# Fitting a minibinder to a TraR/DksA family regulator

How can a small helical protein cover a surface where hydrophobic side chains lie right beside charged ones? Covering the former releases ordered water, but covering the latter costs energy unless a suitable partner takes the water's place. That was the problem posed by this site on a TraR/DksA family transcriptional regulator from Alkalimonas. Nothing was measured experimentally; all structures and binding effects were computational predictions.

Target sequence: MSIRLNQLRTRLLEEQQQLQQHIAHVLAGQPSLDYQQLHLKLQQLPLPRWPELLLHWHTPELRGPSKRLEAVQAALSQMEIGLYGICCDCENRIEAKRLERDPAEQRCAQCRFSG

Starting binder, 94 residues: NREEKVEEIIKIIDEIYKIAEEAMKKEMTEEEQEETYEEIKKKVNKLLKLYKKFGMLTSEAPVLKKLLIIMAKKNDLEAVKRTLAHLKKELLLP

Co-folded model of the target and the binder:
């Protein structure tokens, strides 16, 4: 694994951990029985299962973090299986500058900005 | 329920894996390669529809899209098998 790829992977792993902690903190800090139930369910699941449950639960303030966790996990999976850095809409590689800005980027500039 | 949805997805994953495995065991004409590619593509598109319909494992949808991109080149059945094995492993998490 190249030095640049390893650095991007480390950034994604750190963000994954921060997202897990943030989601847990939000749920633990709320007096709502609904949030307490969600928190208990998440504690019973491995982290890869979290976005699926969170996005179904109707928690507006966690929607952004949940979508980001999903994107981070997808990028990590793609590094594991050798698909990282390929645009998901065409055959081109994603520009290095775009991956440096956001390691979870899935599209090249052409596909991202053209319809 | 989730277990039934996972079983339906795994059935298709296993079908694609088997097609790729059989194709790797023989030399194929360009016409046979085209037929194999179209069969796999059709099943991968079915997987994409099921992932969307079931609303589960949405983090893996970009992986399936990239699999279709790789197959458009018709050049890496090992990557297809590796990707499918990974998806199956993720689906079987508790």
């Amino acid at each position: 694994m190249s030095i640049r790829l390893n650095q991007l992977r480390t950034r994604l792993l750190e963000e994954q951990q921060q997202l897990q902690q943030h989601i847990a903190h939000v749920l633990a800090g709320q007096p709502s029985l609904d949030y307490q139930q969600l928190h208990l369910k998440l504690q019973q699941l491995p982290l890869p299962r979290w976005p699926e449950l969170l996005l179904h639960w109707h928690t507006p303030e966690l929607r952004g973090p949940s979508k980001r966790l999903e994107a981070v996990q997808a990028a990590l999976s793609q590094m594991e299986i050798g698909l990282y850095g390929i645009c998901c809409d065409c055959e081109n590689r994603i520009e290095a500058k775009r991956l440096e800005r956001d390691p979870a980027e899935q599209r090249c500039a052409q596909c991202r900005f053209s319809g | 329920n989730r277990e039934e949805k996972v079983e339906e997805i795994i059935k298709i994953i296993d079908e694609i894996y088997k097609i790729a495995e059989e194709a790797m065991k023989k030399e194929m004409t360009e016409e046979e390669q085209e037929e194999t590619y179209e069969e796999i593509k059709k099943k991968v598109n079915k997987l994409l529809k099921l992932y969307k319909k079931f609303g589960m494992l949405t983090s893996e949808a970009p992986v399936l899209k990239k699999l279709l991109i790789i197959m458009a080149k018709k050049n890496d059945l090992e990557a297809v098998k590796r990707t499918l094995a990974h998806l199956k492993k993720e689906l079987l998490l508790p």

In the starting model, the binder's third and fourth helices met a stretch of the target running from Glu70 to Glu91. The binder's two ends reached a neighbouring patch around target Pro46, Pro48, Arg49 and Glu52. Each round was compared with the parent sequence, meaning the best design up to that point, and every change was made in the binder.

## Round 1: Lys73→Asn and Pro94→Ile

Together, Lys73→Asn and Pro94→Ile were predicted to impair binding, so the parent sequence stayed. In helix 3, Lys73 had rested against target Glu91; asparagine added a hydrogen bond but gave up a positive charge near that acid. At the C-terminus, isoleucine traded proline's contact with target Pro46 for Pro48 and Arg49, keeping the backbone hydrogen bond to Arg49. Lost charge or lost rigidity might have been responsible, but the changes were not separated.

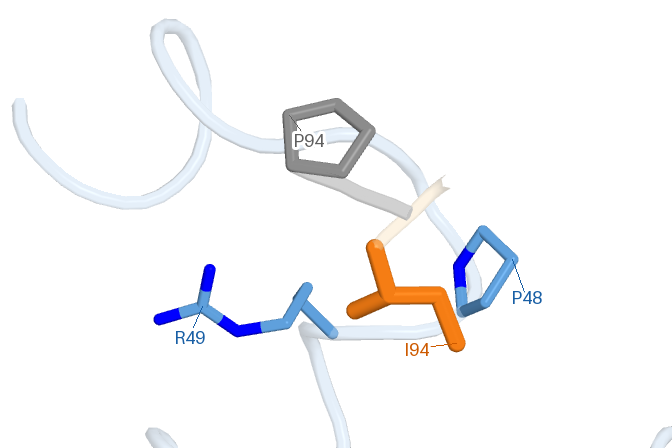
Pro94→Ile near target Pro48 and Arg49, with the old binder laid onto the new pose; in the close-ups, old side chains are gray, new ones orange and target residues blue. Dashes in these pictures mark polar contacts in a single prediction; some don't hold up in repeat predictions, and the text doesn't count them.

## Round 2: Ile9→Leu and Ile70→Val

Ile9→Leu with Ile70→Val brought a predicted gain, and both were carried forward. Position 9, in helix 1, made no lasting target contact with either side chain. In helix 3, Ile70 had leaned on target Leu83, whereas the shorter valine only grazed Leu83 and Ile86. Next door, binder Ile69 exchanged target Glu91 for Cys88. A smaller side chain may have let the helix settle differently, although neither change could be credited alone.

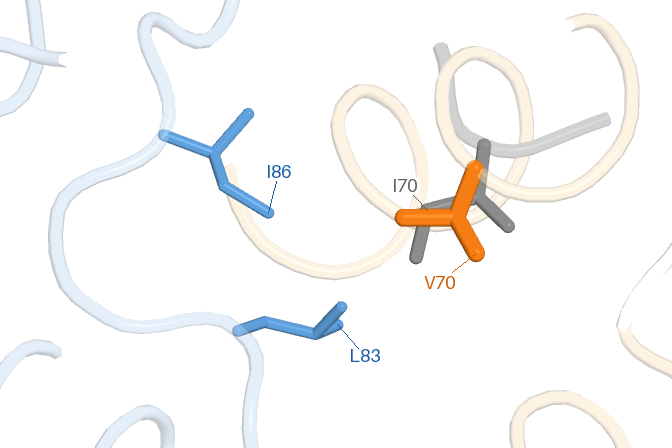
Ile70→Val beside target Leu83 and Ile86.

## Round 3: Leu93→Arg

Leu93→Arg produced a large predicted loss and was discarded. In the binder's tail, arginine lay against target Pro46 and Pro48 just as leucine had, though binder Pro94 lost touch with Pro46. The likelier problem was chemical: prolines offer a positive charge no partner, and nearby target Arg49 would be expected to repel it.

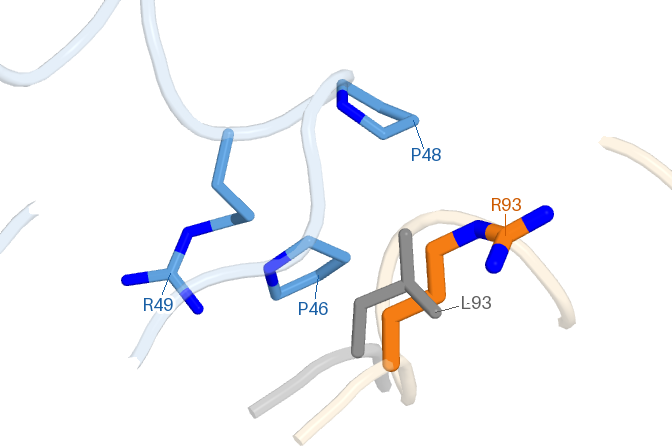
Leu93→Arg with target Pro46, Pro48 and Arg49.

## Round 4: Ser59→Gly

Ser59→Gly was predicted to improve binding and joined the parent sequence. At the start of helix 3, serine had sat against target Ala74; glycine made only glancing contact with Glu70 and Ala74. Meanwhile binder Thr58 reached target Pro51, and binder Val63 left Ile81. Removing the side chain plausibly gave this corner room to fit against the target.

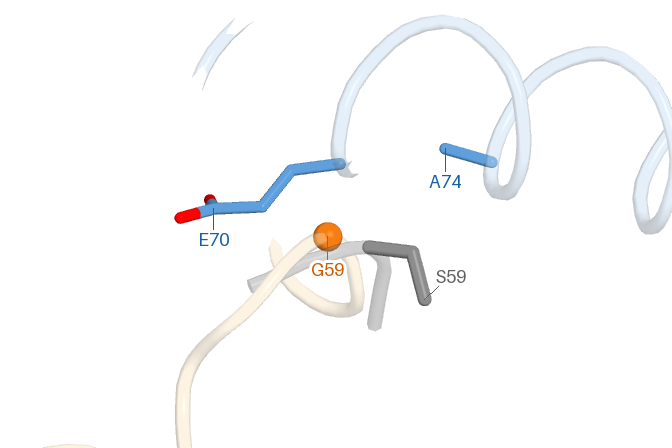
Ser59→Gly next to target Glu70 and Ala74.

## Round 5: Leu93→Phe

With Leu93→Phe, predicted binding was essentially unchanged, and leucine stayed. Leucine had touched target Pro48, while phenylalanine found no stable contact, and several contacts elsewhere shifted. Since the Pro48 contact could go at no clear cost, the earlier arginine penalty more probably arose from charge than from the absence of leucine.

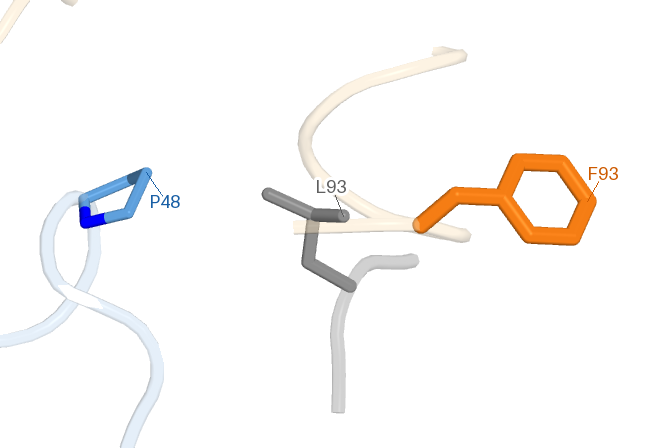
Leu93→Phe near target Pro48.

## Round 6: Pro62→Thr

A predicted gain followed Pro62→Thr, which was carried forward. Proline, in helix 3, had touched target Gln106, but threonine had no persistent partner. Elsewhere, binder Glu60 met target Gln73 and binder Ala79 met target Leu83. The effect was probably indirect: proline lacks a backbone NH and restricts helical geometry, so replacing it may have helped the helix present its other side chains.

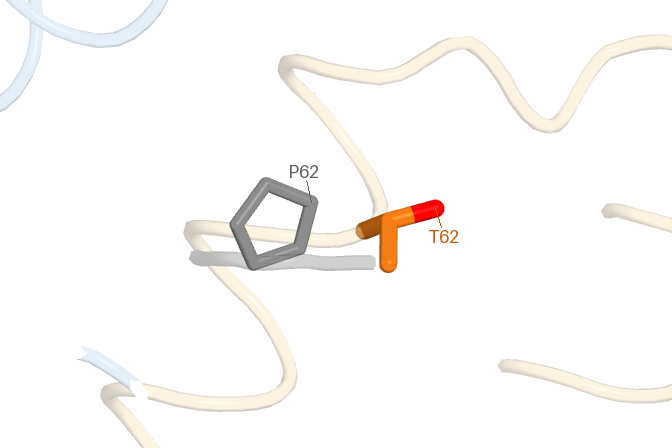
Pro62→Thr, with the old binder laid onto the new pose and no target residue close enough to draw.

## Round 7: Lys74→Ala

Lys74→Ala made no appreciable difference to predicted binding and was not kept. Both side chains touched target Glu91 from helix 3. Lysine had formed no salt bridge there, which may explain why its charge was dispensable.

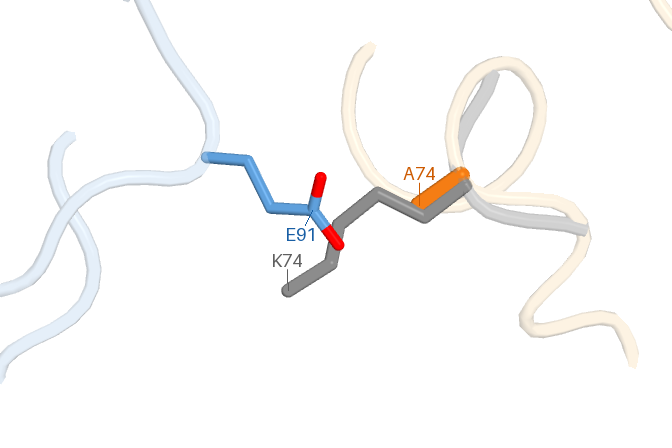
Lys74→Ala beside target Glu91.

## Round 8: Arg2→Gln and Leu64→Tyr

The combination of Arg2→Gln and Leu64→Tyr was predicted to impair binding severely, and both were dropped. In helix 1, Arg2 had formed a salt bridge with target Glu52, despite lying against the like-charged Arg49. Glutamine merely brushed Glu52. In helix 3, tyrosine kept leucine's contact with target Ser77 and added a hydrogen bond, but the binder's contacts from Val63 to Ala74, Ala79 to Leu83 and His86 to Glu80 disappeared. The missing salt bridge, crowding by the ring, or both could have caused the loss.

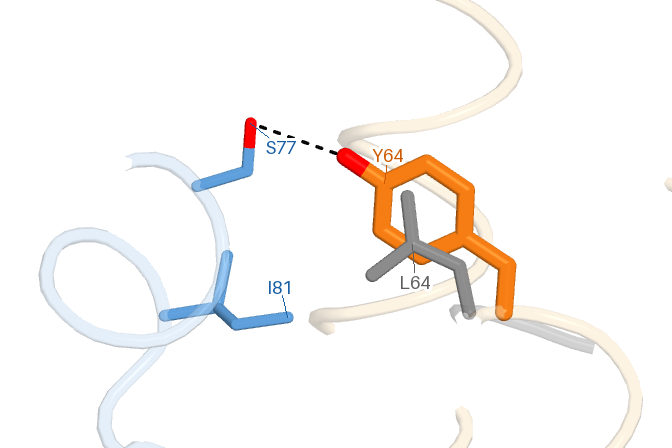
Leu64→Tyr with target Ser77 and Ile81.

## Round 9: Val6→Ala and Lys46→Glu

Predicted binding held level after Val6→Ala and Lys46→Glu, leaving the parent sequence in place. These positions, in helices 1 and 2, had no sustained target contact before or after. Binder Leu93 gained contact with target Pro46 and Arg49, while binder Glu90 lost its hydrogen bond to target Ser77, with no evident net effect.

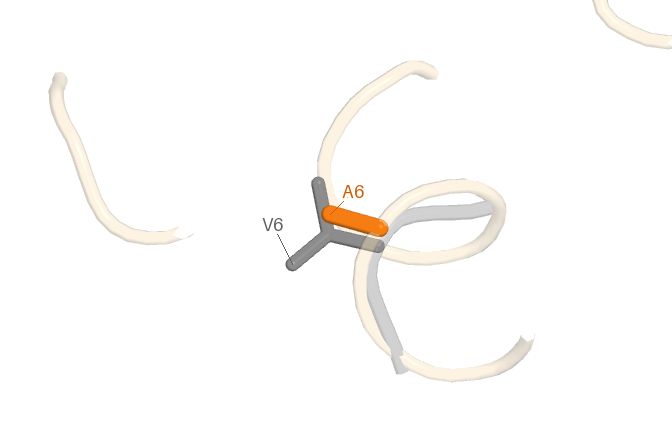
Val6→Ala, with no target residue near enough to be shown.

## Round 10: Val6→Ala

On its own, Val6→Ala was also predicted to be neutral and was not adopted. Position 6 again stayed off the target, although binder Leu93 picked up Arg49. By comparison with the preceding pair, Lys46→Glu had apparently mattered little too.

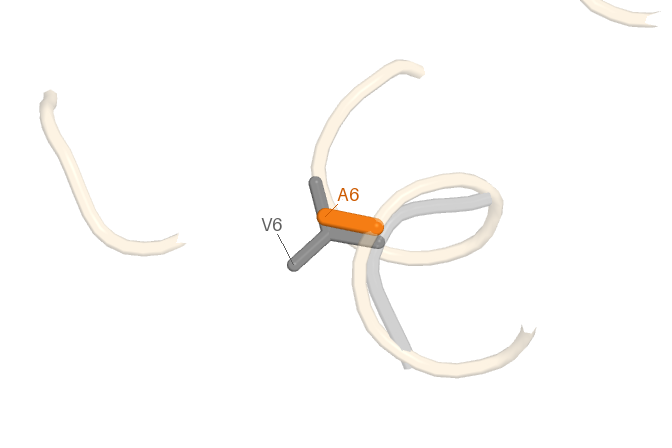
Val6→Ala alone, with no target residue within drawing range.

## Round 11: Val63→Thr

Val63→Thr gave neither a predicted gain nor a loss, so valine remained. From helix 3, valine had contacted target Ala74 and Gln106. Threonine, similar in shape, kept both, reached Gln78 and hydrogen-bonded to Gln106. That bond may only have repaid the cost of taking the hydroxyl out of water.

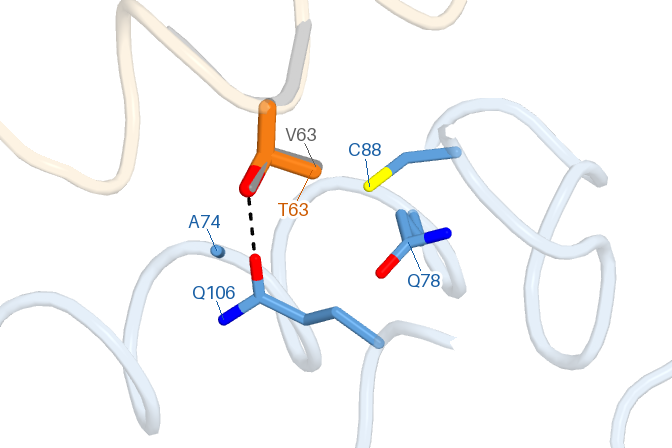
Val63→Thr among target Ala74, Gln78, Cys88 and Gln106.

## Round 12: Met56→Leu and Val63→Ile

Met56→Leu and Val63→Ile left predicted binding about where it was, and neither was retained. In the loop before helix 3, leucine lay against target Glu52 as methionine had. Isoleucine preserved valine's contacts and extended to target Cys88. Position 63 seemed to accept several β-branched side chains without rewarding the extra reach.

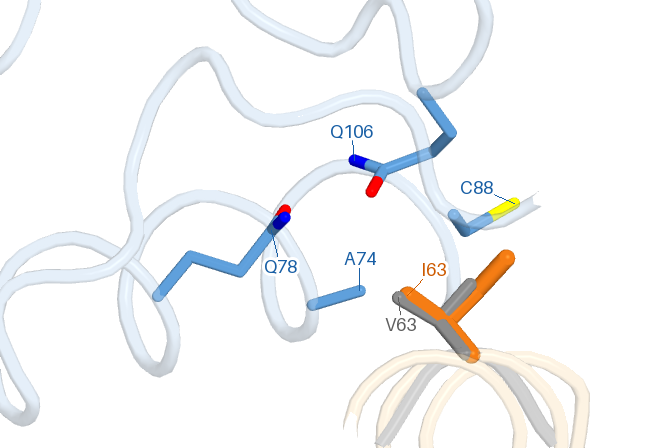
Val63→Ile surrounded by target Ala74, Gln78, Cys88 and Gln106.

## Round 13: Met71→Arg and Glu90→Arg

Introducing Met71→Arg and Glu90→Arg led to a predicted loss, and the parent sequence stood. In helix 3, methionine had covered target Leu83 and Ile86. Arginine kept Leu83, lost Ile86 and hydrogen-bonded to the backbone of Ile81. In helix 4, Arg90 gave up glutamate's hydrogen bond to target Ser77, only skimming it and Pro48. The pose shifted, with binder Thr58 leaving target Pro51, Glu52 and Leu55. A charge on the hydrophobic patch was a plausible cause, but was not tested alone.

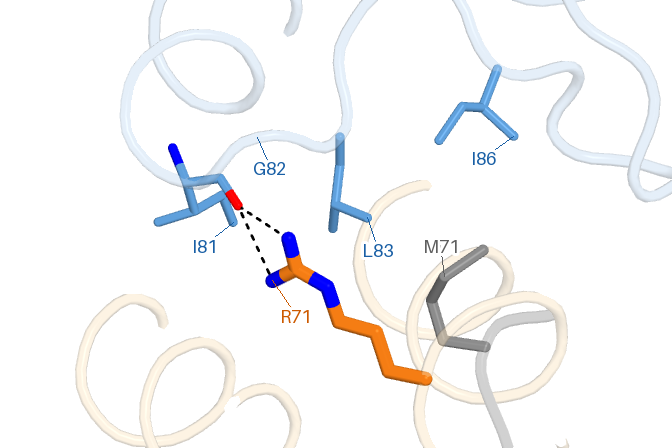
Met71→Arg with target Ile81, Gly82, Leu83 and Ile86.

## Round 14: Leu92→Lys

Leu92→Lys had no clear effect on predicted binding and was set aside. Neither residue, at the end of helix 4, engaged the target consistently, though binder Thr58 lost contact with target Leu55. Unlike position 93, this one tolerated a positive charge, presumably because it stayed clear of the target.

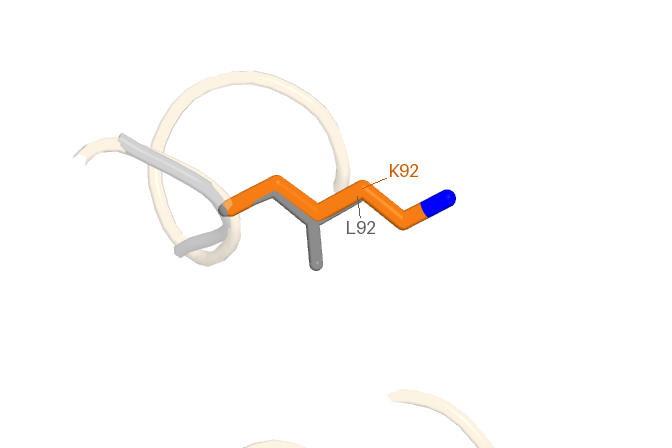
Leu92→Lys, with no target residue close enough to appear.

## Round 15: Arg2→Glu and Gly59→Glu

Arg2→Glu paired with Gly59→Glu was predicted to impair binding, and neither went forward. Glu2 lost the salt bridge to target Glu52 and had no regular target contact. Glu59 kept the backbone hydrogen bond that glycine by then made to target Glu70 and gained a salt bridge to Arg107, but it also pressed against the like-charged Glu70. Either change could have been costly, since one removed a charge pair and the other filled a corner where glycine had been favored over serine.

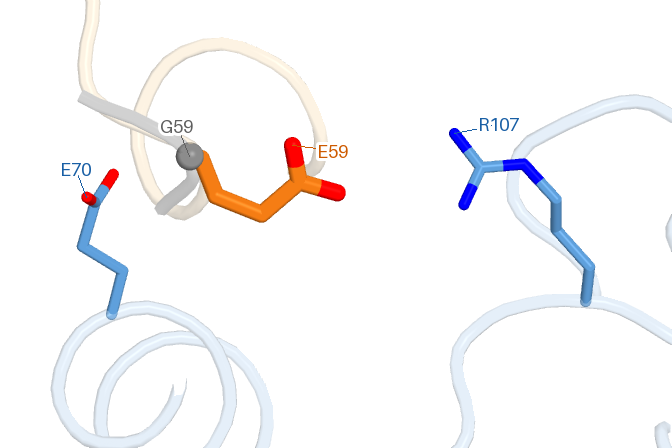
Gly59→Glu with target Glu70 and Arg107.

## Round 16: Leu91→Ala

No real change in predicted binding came from Leu91→Ala, so leucine was kept. Neither side chain at this helix 4 position held a target contact, consistent with its size mattering little.

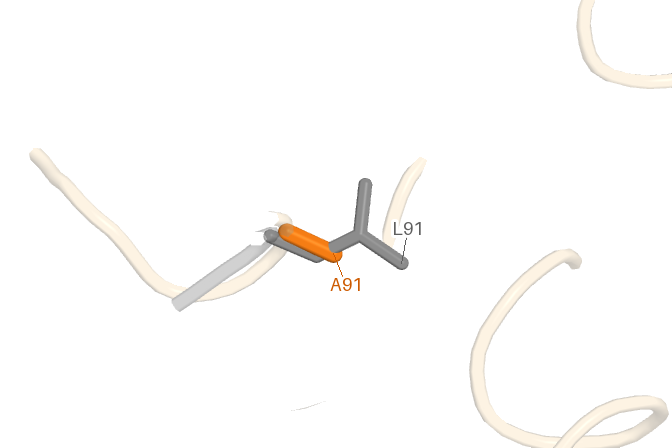
Leu91→Ala, with no target residue near enough to draw.

## Round 17: Glu90→Leu

Glu90→Leu was predicted to bind about as well as the parent sequence and did not replace it. Leucine lost the hydrogen bond to target Ser77 and made only faint contact with Ser77 and Pro48. That bond thus seemed expendable, suggesting that round 13's loss came from one or both introduced arginines.

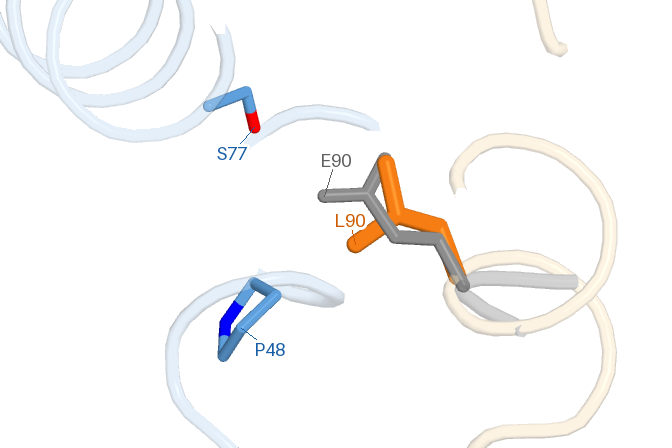
Glu90→Leu near target Pro48 and Ser77.

## The final design

The best design came from round 6 and carried Ile9→Leu, Ser59→Gly, Pro62→Thr and Ile70→Val. It showed a large predicted gain over the start, and its interface was modelled with confidence.

Final sequence: NREEKVEELIKIIDEIYKIAEEAMKKEMTEEEQEETYEEIKKKVNKLLKLYKKFGMLTGEATVLKKLLIVMAKKNDLEAVKRTLAHLKKELLLP

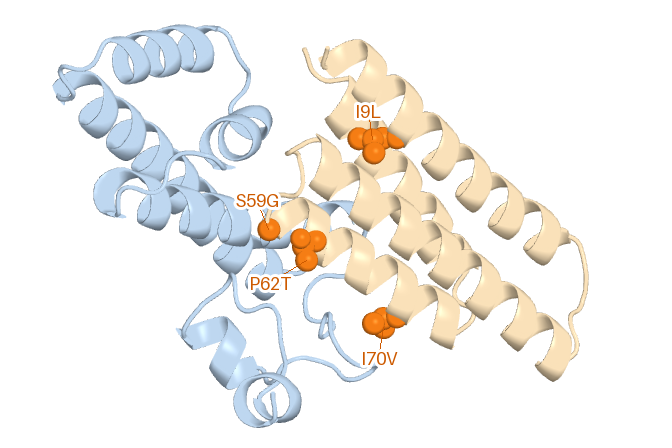
The final complex, with the target pale blue, the binder pale orange and side chains that differ from the start as orange spheres.

## What the predictions favored

Helix 3 carried much of the modelled interface. The predictions favored glycine at binder position 59 beside target Glu70, threonine over proline at 62, and a β-branched residue at 63. Aliphatic Leu64 met target Ser77, Leu67 and Met71 covered the patch around Leu83 and Ile86, and compact Val70 lay against Cys90 and Glu91. In helix 4, Ala79, Thr83 and His86 contacted target Leu83 or Ile81. Salt bridges joined binder Arg2, Lys66 and Lys89 to target Glu52, Asp89 and Glu80, respectively. Several of these residues were never varied, so their roles rested on the model's contacts alone.

The clearest thing to avoid was arginine at position 93, near the target's prolines and Arg49. Paired changes argued more tentatively against removing Arg2, Lys73 or Pro94, or introducing Glu59, Tyr64, Arg71 or Arg90. Binder positions 6, 46, 74, 91 and 92 tolerated the changes tried. Overall, the predictions favored giving helix 3 room to fit and keeping hydrophobic surfaces matched, while an added hydrogen bond was no guarantee of a gain.